Interviewer: The target is a VOC domain-containing protein from Vibrionaceae: MKDITTTWQFDHLSVFSREEDETLLKLATVLGLHQGKRPAFPFPGRWFYQGKDALLHVVDVEDEAQVKLNHVAFRSEIPANRLMAKLDAAGFDFTLARVPEEGVVQVFLAVGTLLIELDVPDTDMPEDIPVVRSANQLKH

The starting antibody Fv, with heavy (HC) and light (LC) chains each numbered sequentially, is: VH: EVQLVESGGGLVQPGGSLRLSCAASGFPLFFFLTTWVRQAPGKGLEWVSYIQLEGRFKYYADSVKGRFTISRDNSKNTLYLQMNSLRAEDTAVYYCARGLPYSPSGPLDVWGQGTLVTVSS VL: DIQMTQSPSSLSASVGDRVTITCQASQDISKRLNWYQQKPGKAPKLLIYDASRLQTGVPSRFSGSGSGTDFTFTISSLQPEDIATYYCQQIDEGSMTFGQGTKVEIK

Predicted complex (target, then binder):
């Protein structure tokens, strides 16, 4: 049986930035991005769209001197339980979060200092899936 | 096993100071929203402070602003609450808890068992 | 700050009864509401998240519903071990708020 090619798409870039950072806003303008709706997270931020895609997610911070990378996100239609099984088999530690307003499960993992977000549909999830899953926990 | 364990509670005079610790095991604390919630004897739950997003956002209930400081030490995987200028109304069991990262609703899925702080003459 | 108003403050019911607790937010919070159970002398335990989703290991007699400002928590058939105080909770930028709590007792 052939391996099924997994289709992953770039979803967004997330950055930390001061709200008044003019360079970031100028870039958003050059790229034709416009601010749009954002889920009501318990931290301030802005989302910038190309069409219907929120490509740039800004977390508004007060004391950041320069724009700083937060994370890079990809999306797929792979069911969350299948993604988790693949990550477990490959030995990744990861954390799950659900975004109820978006129907999405977010899977976070680190590659060195780079934080990666993997977004998949919140479908077919077992009721008892742990929120945090780790192949290499802090203990042992 | 995912676990939170508070320590550092005790008896202290009004105007005194105390530092609470919350040691996390089984997960990296810095990645989560982490919070202190207190409960005075016979009373309901009262939020005290939370910290999230690598410590970039620290928030406090109005009743403790300027007196309490939340912090985390990533190398020790430990959350702290520095409590200064303590008052009798700060007497409570103090719980630490974690919330899901990047979640709009931030459900607190893991709680410690609490540490008692008594502020009395 | 968003205020959370929980009703009733206490109730007594018989084993097998249906128990309903309500929580009202001072502004629209969509489905961003969680429910906790606290037994005497114990830490709170998450039961329901995102208004209606059951946490792992929580019995199916517990349920939640609602969106916007009005939320309901239900125990479909009260059991002796359900004696506890129940809290709703929300979080927003800058604060977290619990309801006042509802103490549930057996008649």
């Amino acid at each position: 049986m052939k391996d099924i090619t997994t289709t992953w798409q770039f979803d967004h870039l997330s950055v930390f930035s001061r709200e008044e950072d003019e360079t970031l806003l100028k870039l958003a303008t050059v790229l034709g991005l416009h601010q749009g709706k954002r889920p009501a997270f318990p931290f301030p931020g802005r989302w910038f769209y190309q069409g219907k895609d929120a490509l740039l997610h800004v977390v508004d911070v007060e004391d950041e001197a320069q724009v700083k990378l937060n994370h890079v996100a990809f999306r797929s239609e792979i069911p969350a339980n299948r993604l988790m099984a693949k990550l477990d088999a490959a030995g990744f530690d990861f954390t799950l979060a659900r975004v109820p307003e978006e129907g999405v499960v977010q899977v976070f993992l680190a590659v060195g200092t780079l934080l990666i977000e993997l977004d998949v549909p919140d479908t077919d999830m077992p009721e008892d899936i742990p929120v945090v899953r780790s192949a290499n926990q802090l203990k042992h | 096993e995912v676990q939170l364990v508070e320590s550092g509670g005790g008896l202290v005079q009004p105007g005194g100071s105390l530092r609470l610790s919350c040691a996390a095991s089984g997960f990296p604390l810095f990645f989560f929203l982490t919070t202190w919630v207190r409960q005075a004897p016979g009373k309901g739950l009262e939020w005290v402070s939370y910290i999230q997003l690598e410590g970039r956002f620290k928030y406090y209930a109005d009743s403790v602003k300027g007196r309490f400081t939340i912090s985390r030490d990533n190398s020790k995987n430990t959350l702290y609450l520095q409590m200064n200028s303590l008052r009798a109304e700060d007497t409570a069991v103090y719980y630490c808890a974690r919330g899901l990262p990047y979640s709009p609703s931030g459900p607190l899925d893991v709680w410690g068992q609490g540490t008692l702080v008594t502020v009395s003459s | 700050d968003i205020q959370m108003t929980q009703s009733p403050s206490s109730l007594s019911a018989s084993v097998g009864d249906r128990v309903t607790i309500t929580c009202q937010a001072s502004q629209d919070i969509s489905k961003r509401l969680n429910w906790y159970q606290q037994k005497p002398g114990k830490a709170p335990k998450l039961l329901i998240y995102d208004a209606s989703r059951l946490q792992t290991g929580v019995p199916s007699r517990f349920s939640g519903s609602g969106s916007g400002t009005d939320f309901t928590f239900t125990i479909s058939s009260l059991q002796p071990e359900d004696i506890a105080t129940y809290y709703c909770q929300q979080i927003d930028e800058g604060s977290m708020t619990f309801g006042q709590g509802t103490k549930v007792e057996i008649k």

Designer: All structures here are computed, as is every verdict on whether binding rises, falls or holds.

Interviewer: What happens with tryptophan in place of HC Tyr102?

Designer: The mutant ranks lower than the starting design, our reference. In CDR-H3, the tyrosine packs against the target's Phe43, His71 and Phe108 and hydrogen-bonds to Asn70. Tryptophan yields no reliable pose, perhaps because it is bulkier and lacks the hydroxyl.

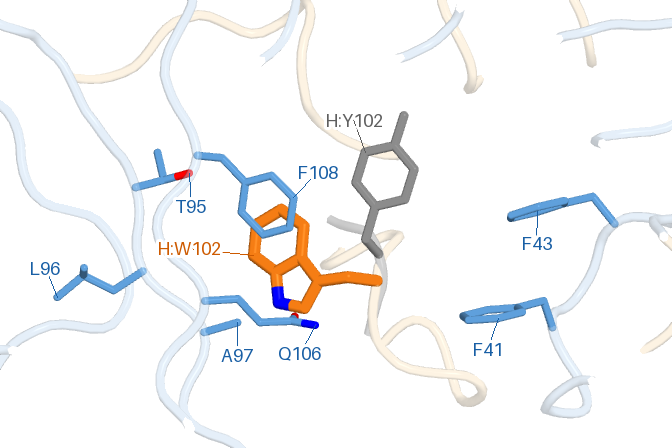
Tryptophan in place of HC Tyr102 near target Phe43 and Phe108, with the old side chain gray, the new orange and target residues blue. Throughout, dashed lines are the polar contacts of just the one model drawn; the discussion ignores those that don't recur across predictions.

Interviewer: And glycine in place of HC Phe32, phenylalanine for HC Gln52, serine for HC Pro101 and asparagine for LC Glu93?

Designer: Predicted binding is reduced. In the reference, Phe32 rests on target Thr95, Gln52 hydrogen-bonds to the Pro42 backbone, Pro101 grazes Ala97, and Glu93 lies along Pro42 to Pro44. The mutant's placement is uncertain, and no single replacement can be blamed.

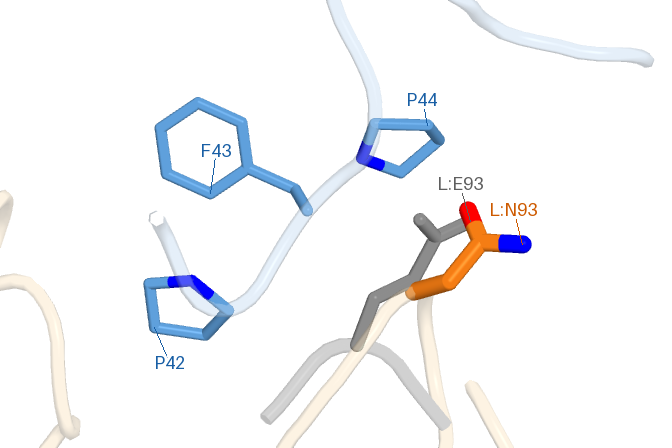
Asparagine in place of LC Glu93, beside target Pro42, Phe43 and Pro44.

Interviewer: What about lysine in place of HC Gly26, HC Arg56 and LC Glu93, with alanine for HC Pro104?

Designer: It is inferior by the score, with no dependable pose. Arg56 normally packs on target Phe16 and forms a salt bridge with Glu64, while Pro104 meets Phe41; Gly26 has no lasting contact. Added positive charge or lost packing could each matter.

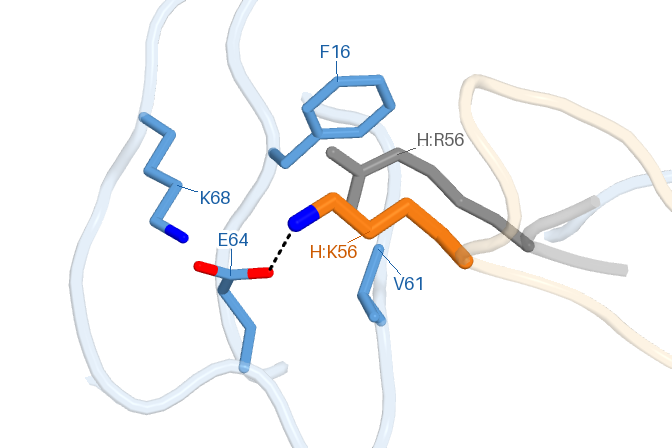
Lysine in place of HC Arg56, near target Phe16, Glu64 and Lys68.

Interviewer: Serine in place of HC Arg56, alone?

Designer: That ranks lower, and the complex is not modelled with confidence. Serine is short and neutral, so I infer that this CDR-H2 arginine's reach to target Phe16 and Glu64 outweighs any repulsion from nearby Lys68.

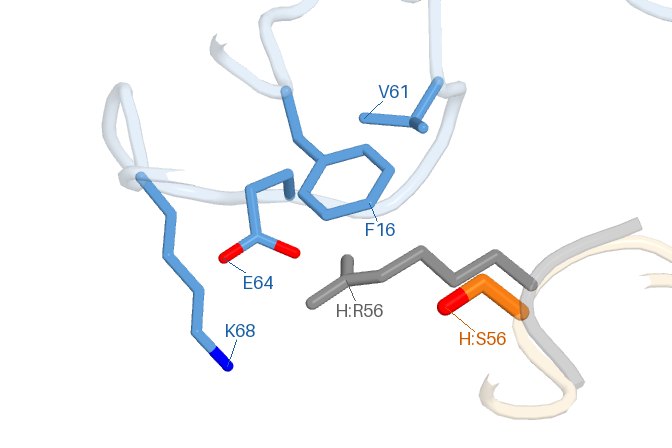
Serine in place of HC Arg56, overlaid on the reference pose by target Phe16 and Glu64.

Interviewer: How does proline do in place of HC Tyr102?

Designer: The modelled interface deteriorates, leaving no trustworthy pose. Proline offers neither an aromatic ring for target Phe43 and Phe108 nor a hydroxyl, and it may also distort the loop.

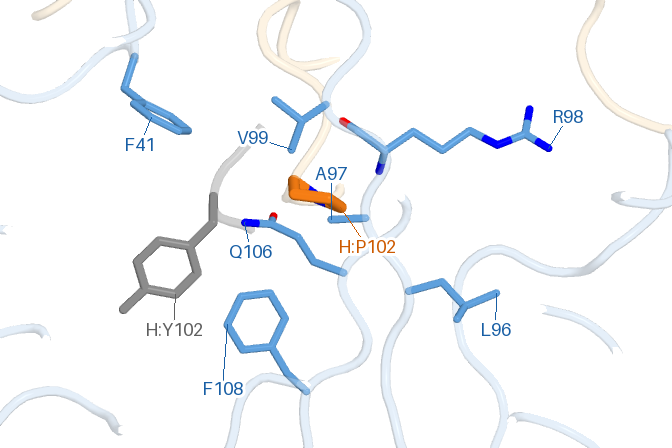
Proline in place of HC Tyr102, overlaid on the reference pose by target Phe41, Gln106 and Phe108.

Interviewer: And next door, isoleucine in place of HC Pro101?

Designer: Predicted binding is reduced, and the pose is uncertain. The proline only brushes target Ala97, so its contacts don't explain this.

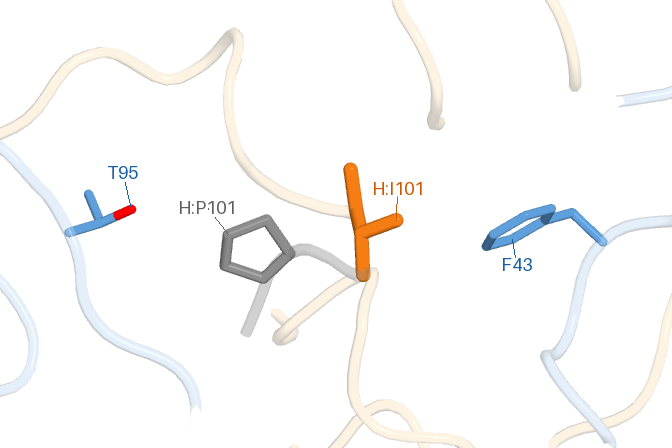
Isoleucine in place of HC Pro101, near target Phe43 and Thr95.

Interviewer: Suppose histidine in place of HC Tyr59 accompanies tryptophan at HC 102?

Designer: The pair ranks lower, again without a reliable pose. Tyr59 only skims target Pro42 and Pro44. Tryptophan is unfavorable alone, and histidine does not rescue it.

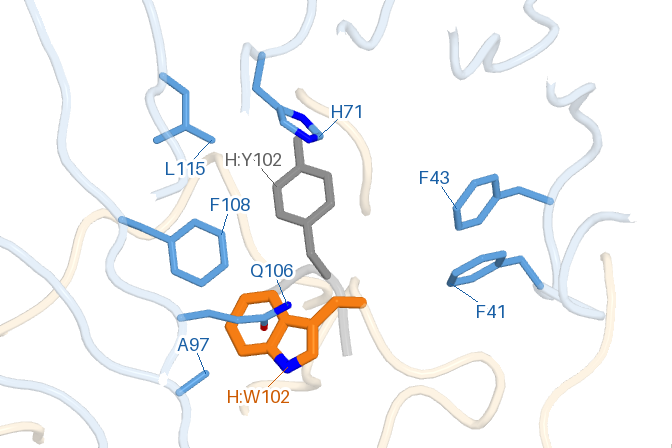
Tryptophan in place of HC Tyr102, among target Phe43, His71 and Phe108.

Interviewer: What of glutamine in place of HC Pro107 and isoleucine in place of LC Arg53?

Designer: This mutant is superior by the score and becomes the reference. In CDR-L2, Arg53 sits near the target's similarly charged Arg98; isoleucine removes that charge and packs on Pro100. Elsewhere, HC Phe31 gains target Ala110 and Leu114, while HC Tyr102 loses Phe108. Neither residue at HC 107 holds a contact, so isoleucine is the likelier cause, though it is not tested alone.

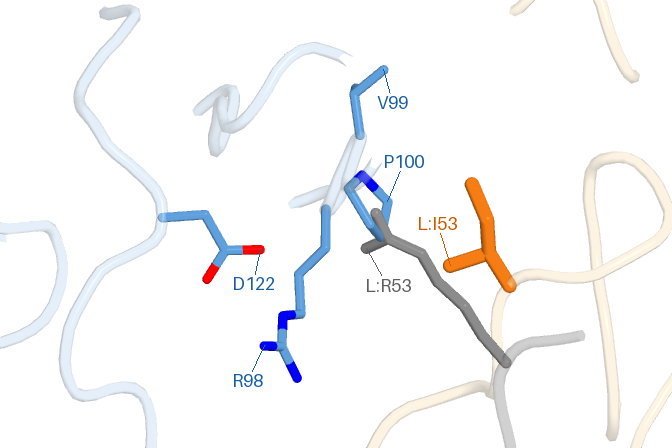
Isoleucine in place of LC Arg53, by target Arg98 and Pro100.

Interviewer: Next, all in HC: tyrosine in place of Phe31, leucine for Gln52, valine for Pro101 and threonine for Ser103?

Designer: The modelled interface improves, and all four carry forward in the new reference. Leu52 trades a hydrogen bond to the target's Pro42 backbone for packing on Phe43, and HC Tyr50 gains a bond to that backbone. Val101 also meets Phe43, whereas the proline had come to lie on Phe108 and Leu115. Tyr31 keeps target Leu115 and exchanges Ala110, Thr113 and Leu114 for Thr95; Thr103 makes only glancing contacts. Nonpolar packing around Phe43 plausibly helps, but the credit belongs to the group.

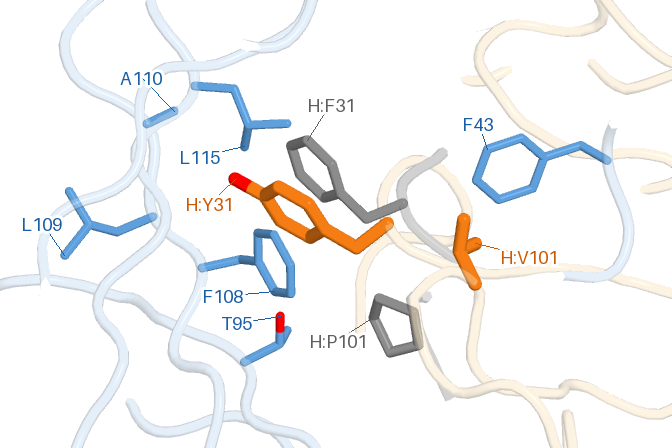
Tyrosine in place of HC Phe31 and valine for HC Pro101, with the old binder overlaid on the new pose by target Phe43, Thr95 and Leu115.

Interviewer: Serine in place of HC Phe27?

Designer: Predicted binding is essentially unchanged, so the reference stays. Both side chains touch target Val132, suggesting that this CDR-H1 contact needs no ring.

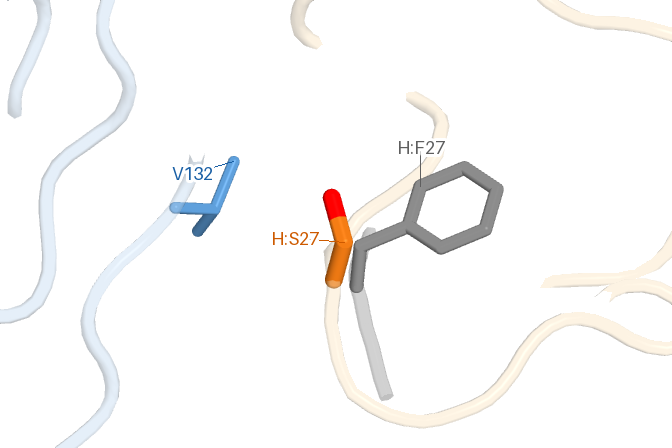
Serine in place of HC Phe27, beside target Val132.

Interviewer: How about glutamine in place of HC Tyr102, tyrosine for HC Pro104, asparagine for LC Lys31 and isoleucine for LC Glu93?

Designer: It ranks far lower. Gln102 keeps target Phe108 but loses Phe43, His71, and the hydrogen bonds to Asn70 and, through the backbone, Gln106. Tyr104 spreads over target Pro39 to Phe41, Ile93 adds Pro42, and LC 31 still just grazes Glu101. I suspect the extra loop packing cannot repay the loss of Tyr102.

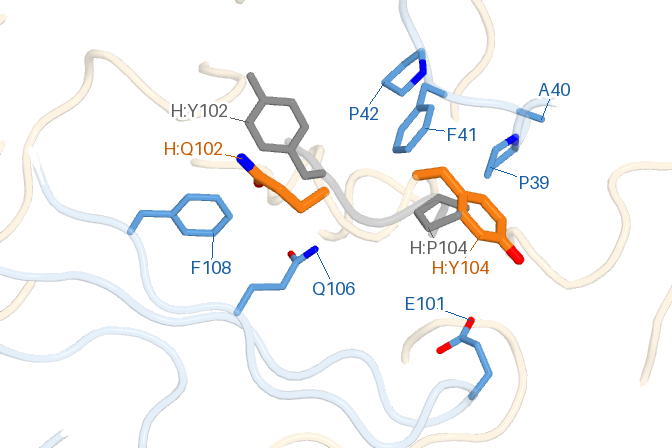
Glutamine in place of HC Tyr102 and tyrosine for HC Pro104, near target Pro39 to Pro42 and Phe108.

Interviewer: Isoleucine in place of HC Glu54?

Designer: Predicted binding is sharply reduced, with no credible pose. The glutamate hardly reaches target Phe16, so its contacts leave the drop unexplained.

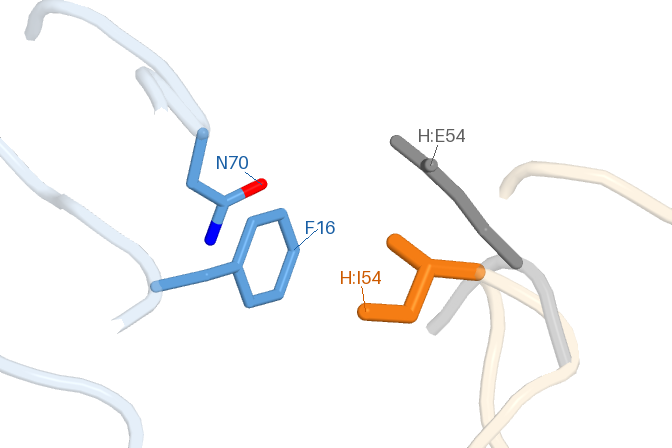
Isoleucine in place of HC Glu54, overlaid on the reference pose by target Phe16 and Asn70.

Interviewer: And leucine in place of HC Phe57, histidine for HC Tyr102, tryptophan for LC Glu93 and phenylalanine for LC Gly94?

Designer: The mutant is far inferior by the score and cannot be placed reliably. Phe57 normally covers target Phe43, Pro44 and Val59 to Val61. Shrinking it and Tyr102 may cost packing, while the new LC rings may crowd the target's Pro42 to Pro44 loop. These effects cannot be separated.

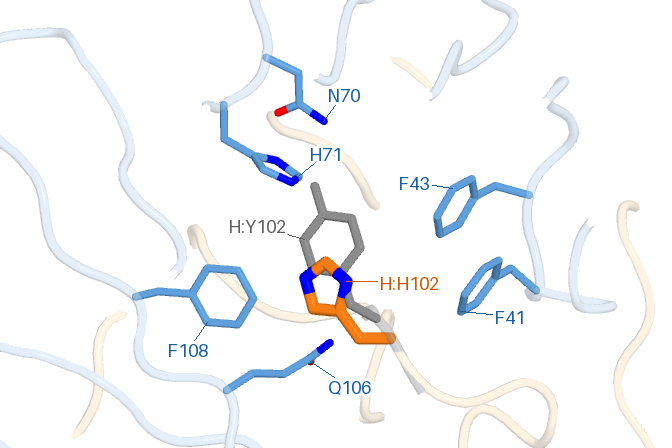
Histidine in place of HC Tyr102, near target Phe43, Asn70, His71 and Phe108.

Interviewer: What does alanine do in place of HC Tyr102?

Designer: The modelled interface deteriorates greatly. Alanine touches target Ala97 and Phe108 but gives up Phe43, His71 and the hydrogen bonds. New salt bridges, HC Glu54 to target Lys68 and HC Arg56 to Asp63, do not compensate. The site appears to need tyrosine's size and polar tip.

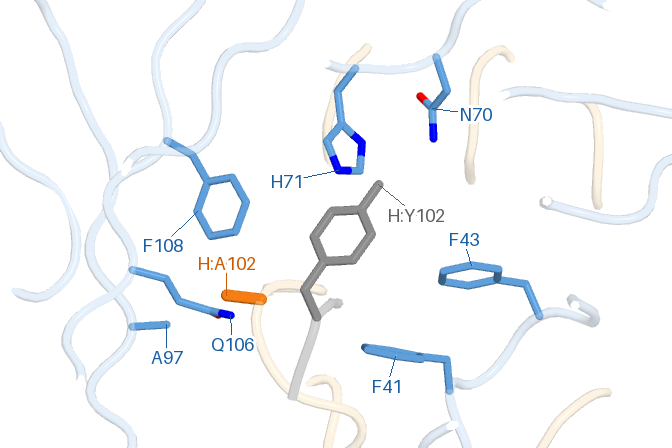
Alanine in place of HC Tyr102, among target Phe43, His71, Ala97 and Phe108.

Interviewer: Within HC, what about arginine in place of Pro28, threonine for Glu54, and glutamine for both Arg56 and Arg98?

Designer: That ranks much lower, and the pose moves. Gln56 retains target Phe16 but loses Val61 and the Glu64 salt bridge, Gln98 leaves Val131, and Arg28 and Thr54 touch the target only lightly. HC Leu33 and Tyr50 also let go of target Pro42. The result fits a role for Arg56 without isolating it.

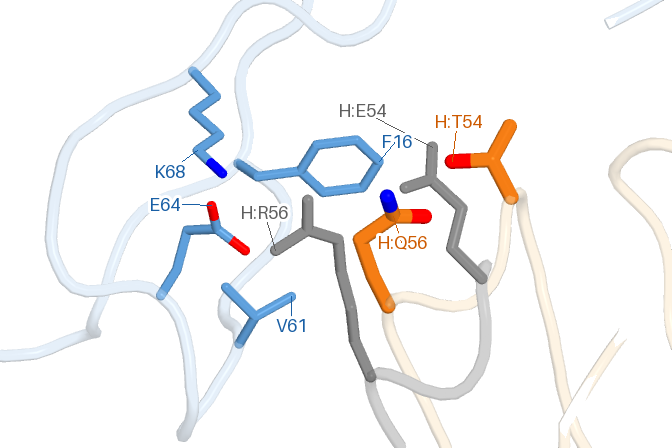
Glutamine in place of HC Arg56 and threonine for HC Glu54, near target Phe16, Glu64 and Lys68.

Interviewer: Glutamine in place of HC Tyr31, isoleucine for HC Tyr102, glycine for HC Pro104 and methionine for LC Glu93?

Designer: Predicted binding is greatly reduced, and the pose is unresolved. The mutant removes rings that pack on target Thr95, Leu115, Phe43 and Phe41. Losing Tyr102 might be enough, but the others may contribute.

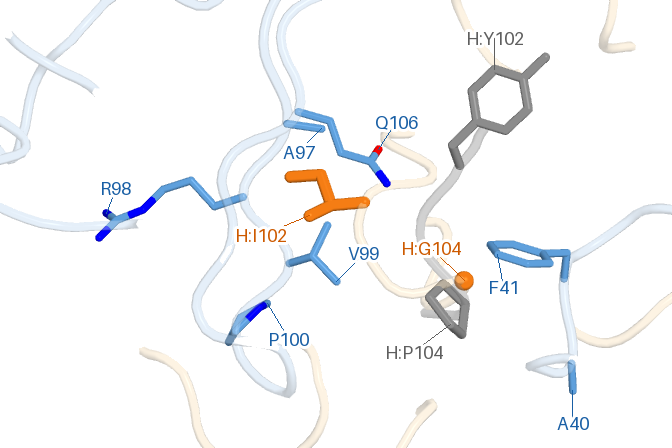
Isoleucine in place of HC Tyr102 and glycine for HC Pro104, overlaid on the reference pose by target Phe41, Ala97 and Gln106.

Interviewer: And asparagine in place of LC Tyr49?

Designer: It ranks far higher and becomes the reference. This framework tyrosine packs on target Pro100, whereas asparagine hydrogen-bonds to Glu101. The pose shifts, easing a like-charge approach between LC Asp50 and that glutamate. HC Pro28 gains target Thr95 and HC Phe30 gains Leu115, while HC Phe27 leaves Val132. A smaller hydrogen-bond donor seems to suit this acidic helix and let the antibody settle differently.

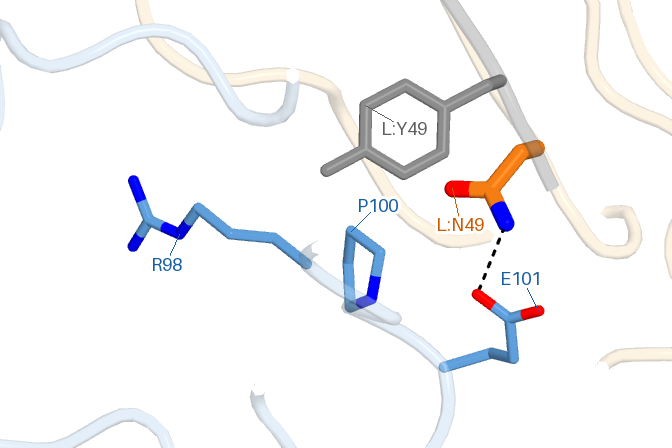
Asparagine in place of LC Tyr49, by target Pro100 and Glu101.

Interviewer: Which design comes out best overall?

Designer: That last mutant, which ranks far above the start and has a confidently predicted interface. It carries HC Tyr31, Leu52, Val101, Thr103 and Gln107, with LC Asn49 and Ile53.

Its sequence is: VH: EVQLVESGGGLVQPGGSLRLSCAASGFPLFYFLTTWVRQAPGKGLEWVSYILLEGRFKYYADSVKGRFTISRDNSKNTLYLQMNSLRAEDTAVYYCARGLVYTPSGQLDVWGQGTLVTVSS VL: DIQMTQSPSSLSASVGDRVTITCQASQDISKRLNWYQQKPGKAPKLLINDASILQTGVPSRFSGSGSGTDFTFTISSLQPEDIATYYCQQIDEGSMTFGQGTKVEIK

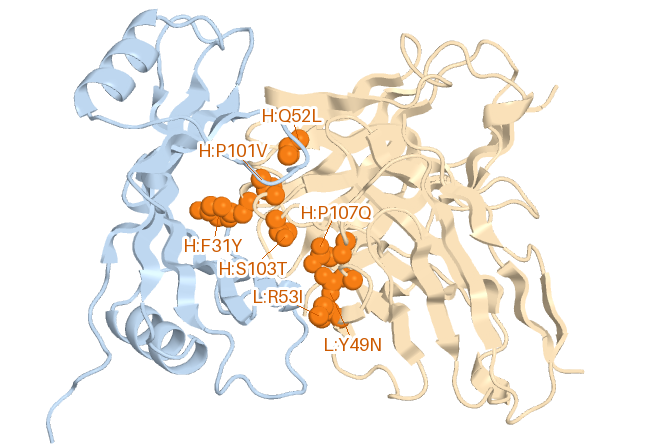
The final complex, with the target pale blue, the binder pale orange and side chains differing from the start as orange spheres.

Interviewer: So what does this target want from a binder?

Designer: The predictions favor tyrosine at HC 102, packed against target Phe43, His71 and Phe108 and hydrogen-bonded to Asn70 and His71. They favor nonpolar cover for the target's Pro39 to Pro44 loop, supplied by HC Leu52, Leu53, Phe57, Val101 and Pro104, with HC Tyr50 bonding to its backbone. CDR-H1 rings cover target Thr95 and Leu115, and HC 56 does best as arginine, reaching Phe16 and Glu64.

At the target's Pro100 and Glu101, they favor a nonpolar residue at LC 53 and small hydrogen-bond donors such as LC Asn49, joined on Glu101 by HC Thr103 and Ser105.

They argue against replacing HC Tyr102 or Arg56, against isoleucine at HC 54 or 101 despite the original residues' light contacts, and, more tentatively, against positive charge beside target Arg98.